# Side-chain requirements of a minibinder for a copper(I)-binding protein

The starting design is a helical minibinder of 93 residues that lays its second helix across the strands of a copper(I)-binding protein from Nocardiopsaceae.

Target sequence: MRAVTRMAAAAAAGLVGVLAGCGEEQPDITVTDASVRVPANPDVTAGYLTVRNTGGTDDTLTGVTSDAADEVQMHDTRQSDGNTEMVRQEEVAVGAEETVAFETGGLHLMLMEPGELEAGETVRLSLEFSRSGTVPTEAEVVDPTDPDSGN

Starting design: SIKERFEEAFKKARKFLFDKLKEAGFSKDIIHLMLIILLYIKIKLEKIDPNNPNYRKKIEETAENIIKKLPPELAKILREAMKVFIYYMFYAN

Folding the sequences together gives this model.
């Protein structure tokens, strides 16, 4: 269990003092609220999620993949001089005790060639972290025209 | 440079698209998705060799192949945005 593991690791580091390699805090990544929009055309759609690092060490999201898409890119949406720009993110830092939200109008996933997806389906996303490795999450497919879809 | 002109023309098209979708009353979710589709078009256009003698035609064809798959109302607005891109890329000073 993660709580037992952290307690044991912390206790071991405190008790033995000399196991420095084992005593370092680790990232503790949780991914929630993942969704993908019903594609308006089959070439591309958007995805969103929340990444929380409750651990004491920084981590970095280095990529996202999905069986439902040929490629997933990360982008940030920025407002500058009355214009909306989208800037590709090769990596997204998720610092110790930080929460990073991918949301409409901000950070987002760009899913390439998703084909046809229907509201209520589930899409698997695999988030790759430099320290935590692969963290899977299930994303709900949500119709962006639905008034209750969370916009 | 041609790259600077491309970037400025795309910026104009993106602003046009945002403004038109907002005026038409689309949700912020739909607007964001359409901006992502325009970005997808930009990515595809960036792969076209600007020294190709058919450069403009290849831009138009590449964009239309993506746009035509959209629902008609959204496709129409995105076509208008691409006309803005073409104007600033090839006709404006």
């Amino acid at each position: 269990m993660r709580a037992v593991t952290r307690m044991a690791a912390a206790a071991a580091a405190g008790l033995v003092g000399v196991l420095a390699g084992c005593g370092e805090e680790q990232p503790d990544i949780t991914v929630t609220d993942a969704s993908v929009r019903v594609p308006a055309n089959p070439d591309v759609t958007a995805g969103y999620l929340t990444v929380r690092n409750t651990g004491g060490t920084d981590d970095t999201l280095t990529g996202v993949t999905s069986d439902a898409a040929d490629e997933v890119q990360m982008h940030d949406t920025r407002q500058s001089d009355g214009n909306t720009e989208m800037v590709r993110q090769e990596e997204v830092a998720v610092g110790a005790e930080e929460t990073v939200a991918f949301e409409t109008g901000g950070l987002h996933l760009m899913l390439m060639e998703p084909g046809e997806l229907e509201a209520g389906e589930t899409v698997r996303l695999s988030l790759e972290f430099s320290r935590s490795g692969t963290v899977p999450t299930e994303a709900e497919v949500v119709d962006p025209t639905d008034p209750d879809s969370g916009n | 440079s041609i790259k600077e002109r491309f970037e400025e023309a795309f910026k104009k098209a993106r602003k046009f698209l945002f403004d038109k979708l907002k005026e038409a009353g689309f949700s912020k979710d739909i607007i964001h998705l359409m901006l992502i589709i325009l970005l997808y078009i930009k990515i595809k256009l960036e792969k076209i060799d600007p020294n190709n003698p058919n450069y403009r035609k290849k831009i138009e064809e590449t964009a239309e192949n993506i746009i035509k798959k959209l629902p008609p109302e959204l496709a129409k607005i995105l076509r208008e945005a691409m006309k803005v891109f073409i104007y600033y890329m090839f006709y404006a000073n």

From that helix, Ile36, Leu39, Tyr40 and Ile43 cover a target surface rich in methionine, including Met86, Met110 and Met112, while Asp29 forms a salt bridge with target Arg37. Helix 1 flanks the site near target Asn83 and Thr84, and the end of helix 3 meets the target loop from Ala40 to Asp43. All structures and binding changes described here are computed predictions, not laboratory measurements. Each design is made from, and compared with, the best so far, called the working design.

## 1. Arg14 to Lys

Arg14, on helix 1, hydrogen bonds to target Asn83 and the Thr84 backbone, and rests against Thr84 and Glu85. When it becomes lysine, predicted affinity falls, and the starting design is retained. Lysine preserves the charge and the Thr84 contacts but reaches neither Asn83 nor Glu85, a loss that may matter when nothing compensates for it.

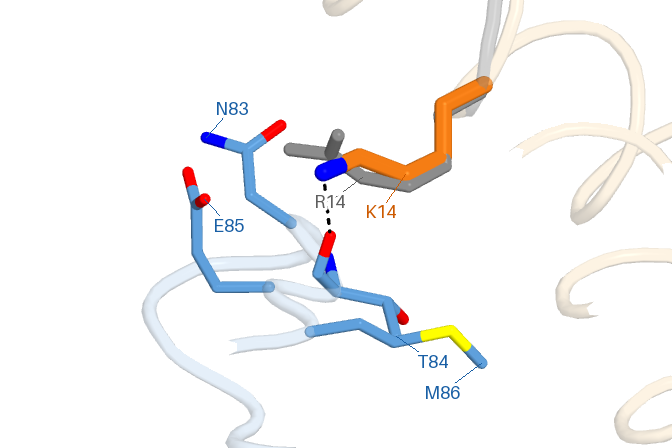
Arg14 to Lys, with the old side chain in gray, the new in orange, and target Asn83, Thr84 and Glu85 in blue. These views use one predicted model apiece and draw its polar contacts as dashes; the text goes by what most predictions agree on, which may be fewer bonds.

## 2. Ile43 to Val and Lys69 to His

Binder Ile43 touches target Met110, while Lys69 lies along target Asn41, Pro42 and Asp43, forming a salt bridge with the last. The double mutant is predicted to bind far worse and is set aside. The shorter valine has no stable target contact, and the largely neutral histidine loses Asp43. Either loss could be responsible.

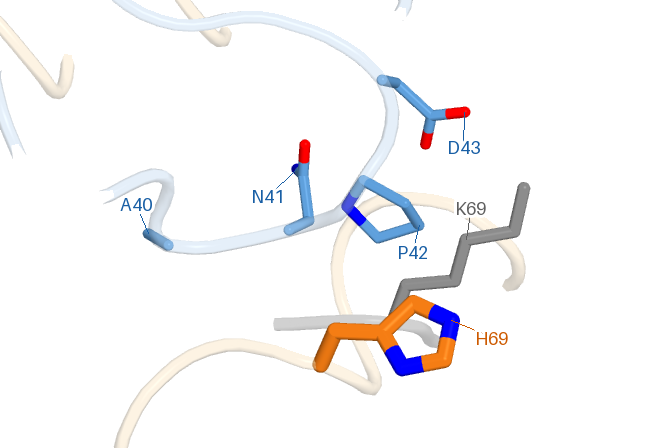
Lys69 to His, beside target Asn41, Pro42 and Asp43.

## 3. Ile43 to Val and Ile66 to Asn

The same shortening next to target Met110 is now paired with a mutation of Ile66, whose backbone hydrogen bonds to target Asn41. The calculation strongly disfavors this design, and neither mutation is kept. Asn66 retains the backbone bond, but Val43 again loses Met110. The recurrence casts suspicion on valine, although it is not tested alone.

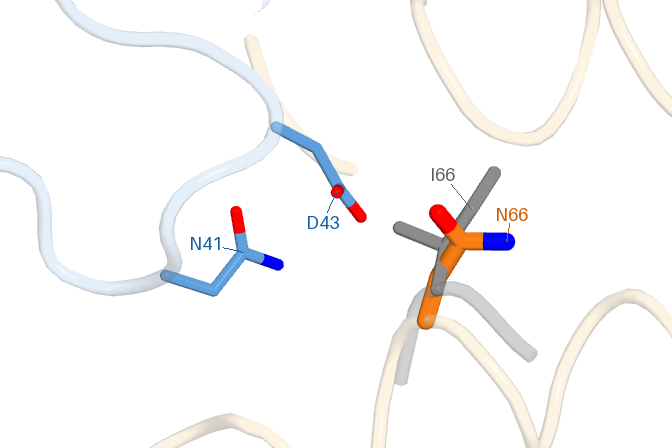
Ile66 to Asn, with target Asn41 and Asp43.

## 4. Leu35 to Trp

Leu35, on helix 2, sits against target Thr84 and Met86. With tryptophan there, the design is expected to be a weaker binder, so leucine stays. The indole keeps both partners and also reaches target Thr77. The contacts therefore do not explain the result; perhaps the large ring fits awkwardly.

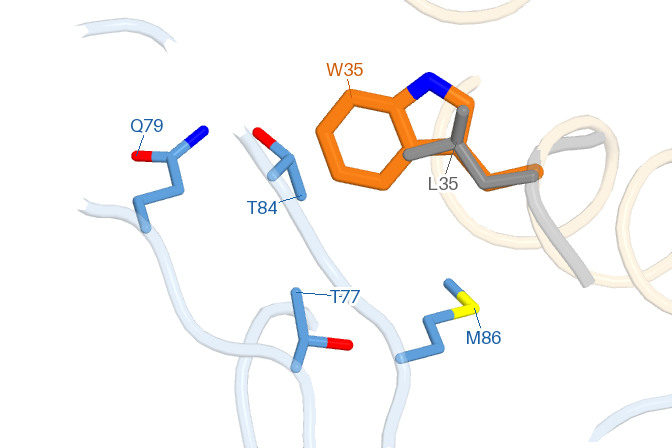
Leu35 to Trp, near target Thr77, Thr84 and Met86.

## 5. Tyr40 to Arg

Binder Tyr40 lies among target Asp43, Val44, Met110 and Met112 and hydrogen bonds to Glu113. With arginine, the modelled interaction gets much weaker, and the mutation is dropped. Arg40 forms a salt bridge with Glu113 and still touches Val44 and Met112, but leaves Asp43 and Met110. An ion pair apparently cannot replace a ring on this largely nonpolar patch.

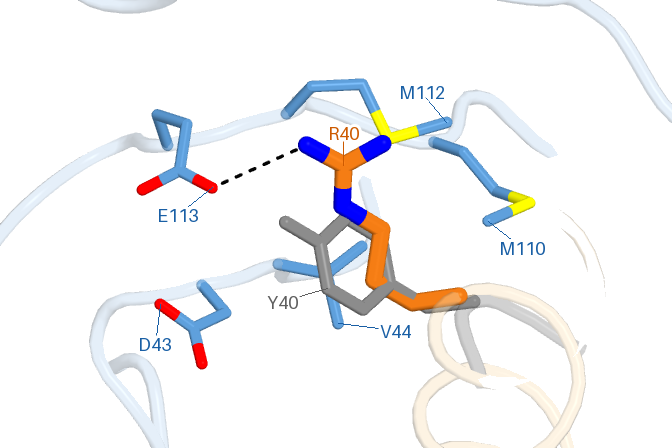
Tyr40 to Arg, among target Val44, Met110, Met112 and Glu113.

## 6. His32 to Glu

Binder His32 hydrogen bonds to target Tyr48 and Thr77, and contacts Tyr48, Met86, Thr104 and His108. Predicted affinity rises with glutamate, and this becomes the working design.

Glu32 keeps Tyr48 and Thr104, gives up the other partners, and gains a hydrogen bond to the backbone of target Gly105. Binder Asp29 also bonds to Thr104, while losing its packing against target Arg37 and Pro144. A carboxylate is a good acceptor for hydroxyl and backbone amide donors, which probably suits this polar edge of the site.

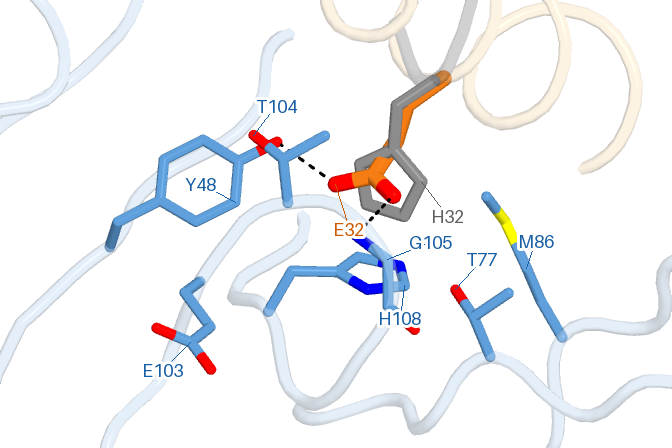
His32 to Glu, with target Tyr48, Thr77, Thr104 and Gly105.

## 7. Leu33 to Asn and Tyr40 to Trp

In the working design, Leu33 touches target Ala40 and Thr45, and Tyr40 spans the patch between target Val44 and Glu113. Mutating both is disfavored by the calculation, and the pair is not adopted. Asn33 trades its packing for a hydrogen bond to target Arg37, while Trp40 covers the same patch without bonding to Glu113. Lost nonpolar contact at 33 or added bulk at 40 may be the cause.

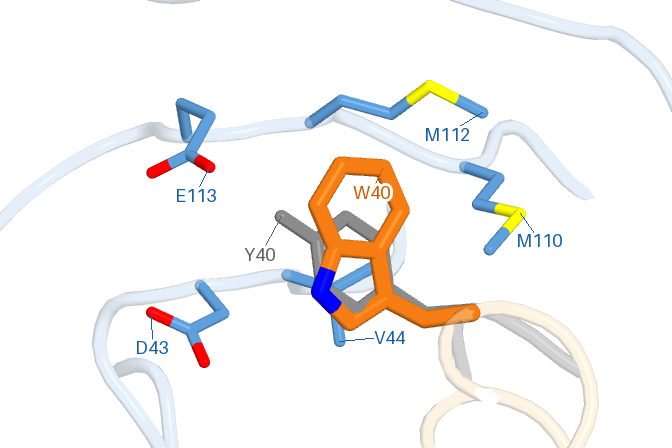
Tyr40 to Trp, beside target Val44, Met110, Met112 and Glu113.

## 8. Arg14 to His and Phe18 to Lys

On helix 1, Arg14 engages target Asn83 through Glu85, whereas Phe18 only grazes Thr84. The design carrying both mutations is predicted to bind better and replaces the working design.

His14 hydrogen bonds to both the backbone and side chain of Thr84, Lys18 settles against that residue, and binder Lys15 takes over from Lys11 in packing against Asn83. Closer engagement of Thr84 may outweigh the lost arginine contacts, and lysine may suit this peripheral position better than phenylalanine. Neither mutation can be credited separately.

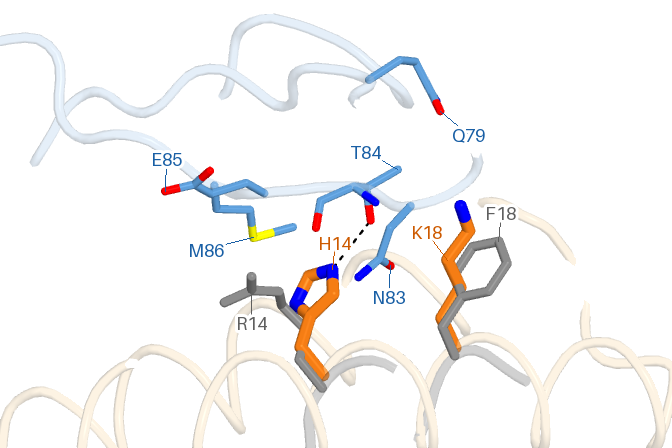
Arg14 to His and Phe18 to Lys, facing target Asn83, Thr84 and Glu85.

## 9. Tyr40 to Phe

This mutation removes the hydroxyl through which binder Tyr40 bonds to target Glu113. Predicted affinity is essentially unchanged, and the working design keeps tyrosine. Phe40 retains the packing against target Asp43, Val44, Met110 and Met112, suggesting that the ring supplies most of this position's contribution.

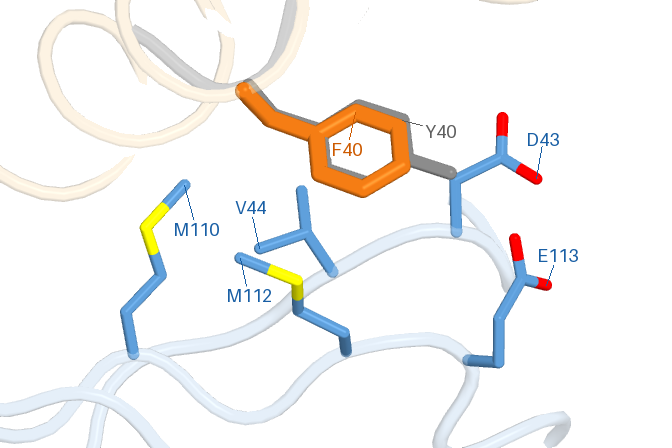
Tyr40 to Phe, with target Asp43, Val44, Met110, Met112 and Glu113.

## 10. Ile36 to Asn

Binder Ile36 occupies the middle of the interface, against target Ala46, Met86, His108 and Met110. The asparagine variant is expected to be a much weaker binder and is discarded. Asn36 touches Met86 and hydrogen bonds to His108 but loses Ala46 and Met110, and binder Ile43 also parts from Met110. Burying an amide here probably costs more than its hydrogen bond returns.

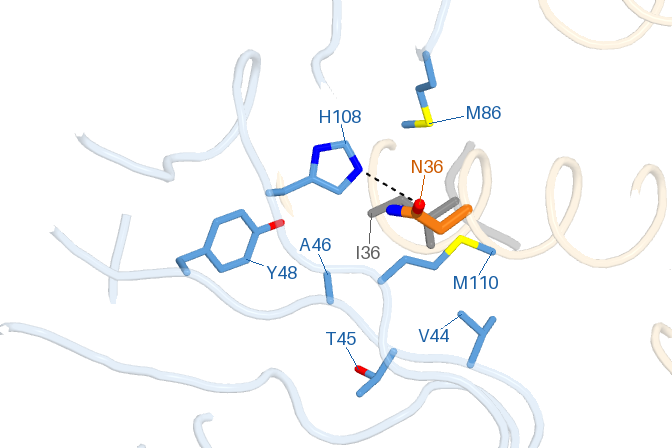
Ile36 to Asn, amid target Ala46, Met86, His108 and Met110.

## 11. Ile66 to Arg

Ile66, on helix 3, meets target Asn41 only through its backbone. The modelled interaction gets weaker with arginine, so isoleucine remains. The backbone bond survives, yet binder Tyr40 and Ile43 both lose contact with target Met110. Ile66 may thus act indirectly, helping to position helix 2.

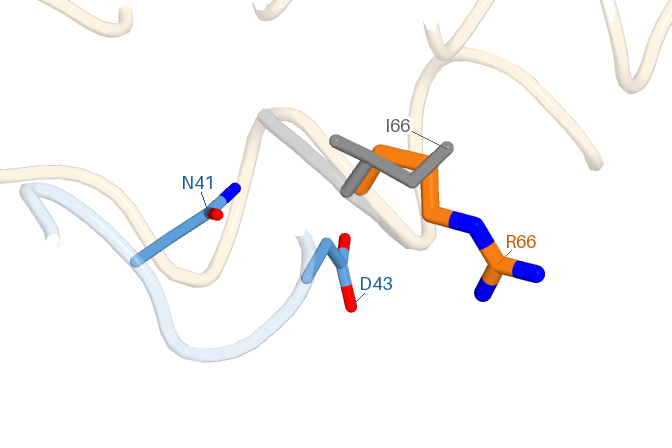
Ile66 to Arg, next to target Asn41 and Asp43.

## 12. Glu32 to Ile and Ile66 to Gln

Binder Glu32 hydrogen bonds to target Tyr48 and the Gly105 backbone, while Ile66 makes its backbone bond to target Asn41. Predicted affinity falls sharply when both are mutated, leaving the working design as it is. Ile32 touches target Thr104 and Gly105 but cannot make the glutamate's bonds. Gln66 adds hydrogen bonds to target Asn41 and Asp43. Removing the carboxylate is a plausible cause, though design 11 suggests that losing Ile66 also contributes.

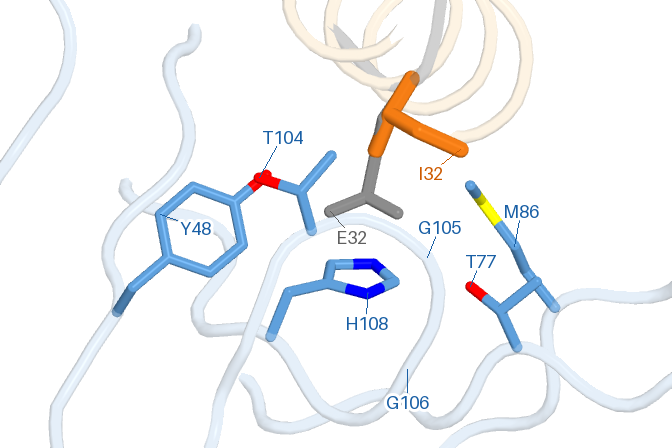
Glu32 to Ile, near target Tyr48, Thr104 and Gly105.

## 13. Lys11 to Asn and Ile36 to Trp

Binder Lys11 now only brushes target Asn83, whereas Ile36 fills the space among target Ala46, Met86, His108 and Met110. This combination is heavily disfavored by the calculation and goes no further. Asn11 bonds to Asn83 and the target Gly82 backbone, and Trp36 bonds to His108 and extends to target Val44 and Thr45. However, the binder shifts, and His14 loses its hydrogen bonds to target Thr84. The indole is plausibly too large, although its effect is not isolated.

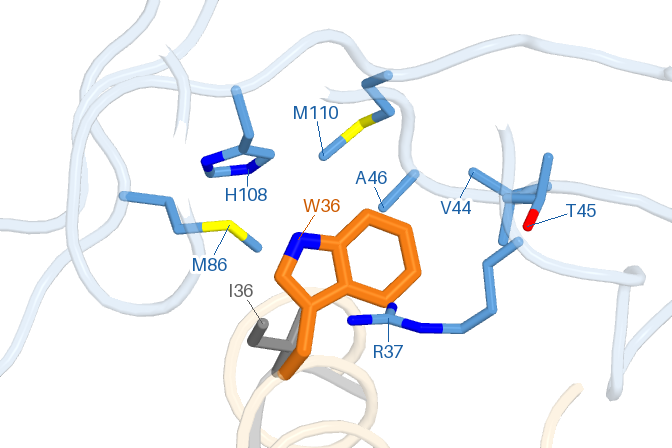
Ile36 to Trp, with the old binder laid onto the new pose, beside target Val44, Ala46, Met86, His108 and Met110.

## 14. Tyr40 to Gly

Glycine removes the whole side chain with which binder Tyr40 covers target Val44, Met110 and Met112. The design is predicted to bind much worse, and tyrosine is kept. Gly40 scarcely reaches these residues, the binder moves, and its Asp29 loses the salt bridge to target Arg37, though Lys11 gains one with target Glu85. The ring appears to help seat the entire binder.

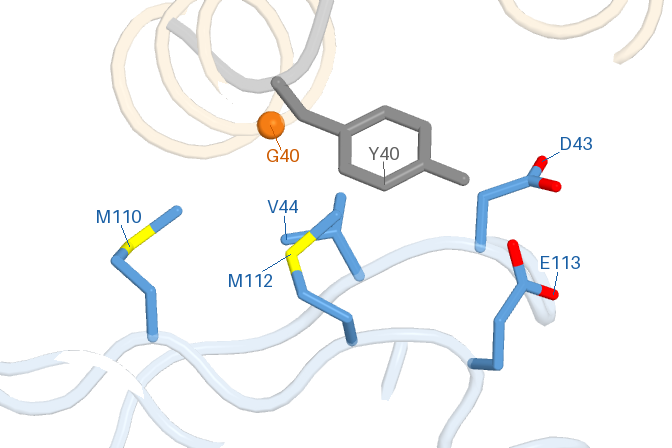
Tyr40 to Gly, opposite target Val44, Met110 and Met112.

## 15. Lys15 to Thr and Leu70 to Ser

Binder Lys15 leans on target Asn83, and Leu70, in the loop after helix 3, touches target Ala40 and Asn41. The modelled interaction stays about as strong, and the mutations are not carried forward. Thr15 hydrogen bonds to Asn83 and Ser70 to Asn41. Polar contacts may substitute for packing at these margins, or opposing effects may cancel.

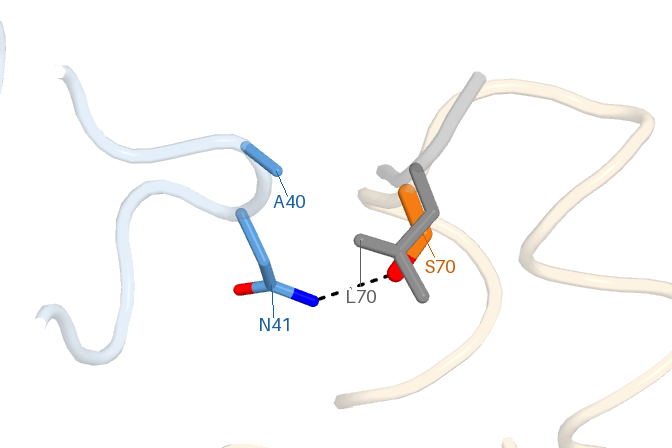
Leu70 to Ser, alongside target Ala40 and Asn41.

## The resulting design and the target's preferences

Design 8 is the best overall. It carries Arg14 to His, Phe18 to Lys and His32 to Glu, has a confidently modelled interface, and is predicted to bind far better than the starting design.

Final sequence: SIKERFEEAFKKAHKFLKDKLKEAGFSKDIIELMLIILLYIKIKLEKIDPNNPNYRKKIEETAENIIKKLPPELAKILREAMKVFIYYMFYAN

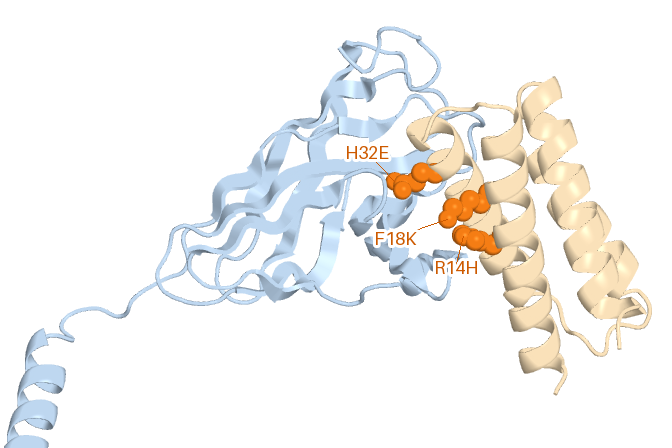
The final complex, with the target in pale blue, the binder in pale orange, and side chains that differ from the start as orange spheres.

The predictions favor a binder whose second helix presents a close-fitting hydrophobic face to target Met86, Met110 and Met112. They prefer a medium-sized nonpolar side chain, isoleucine, at binder position 36, and an aromatic ring at 40, where tyrosine and phenylalanine serve about equally. Leucine is preferred to tryptophan at 35, and isoleucine is worth keeping at 66 and probably at 43.

Around this core, the predictions favor polar residues: glutamate at 32 facing target Tyr48 and Gly105, and the combination of His14 and Lys18 beside target Thr84. The salt bridges from binder Asp29 and Lys69 persist in the best design, though their individual value is untested.

The changes to avoid are those that make the core polar, hollow it out or, probably, crowd it. In these models, a new hydrogen bond or salt bridge does not make up for lost packing against target Met110.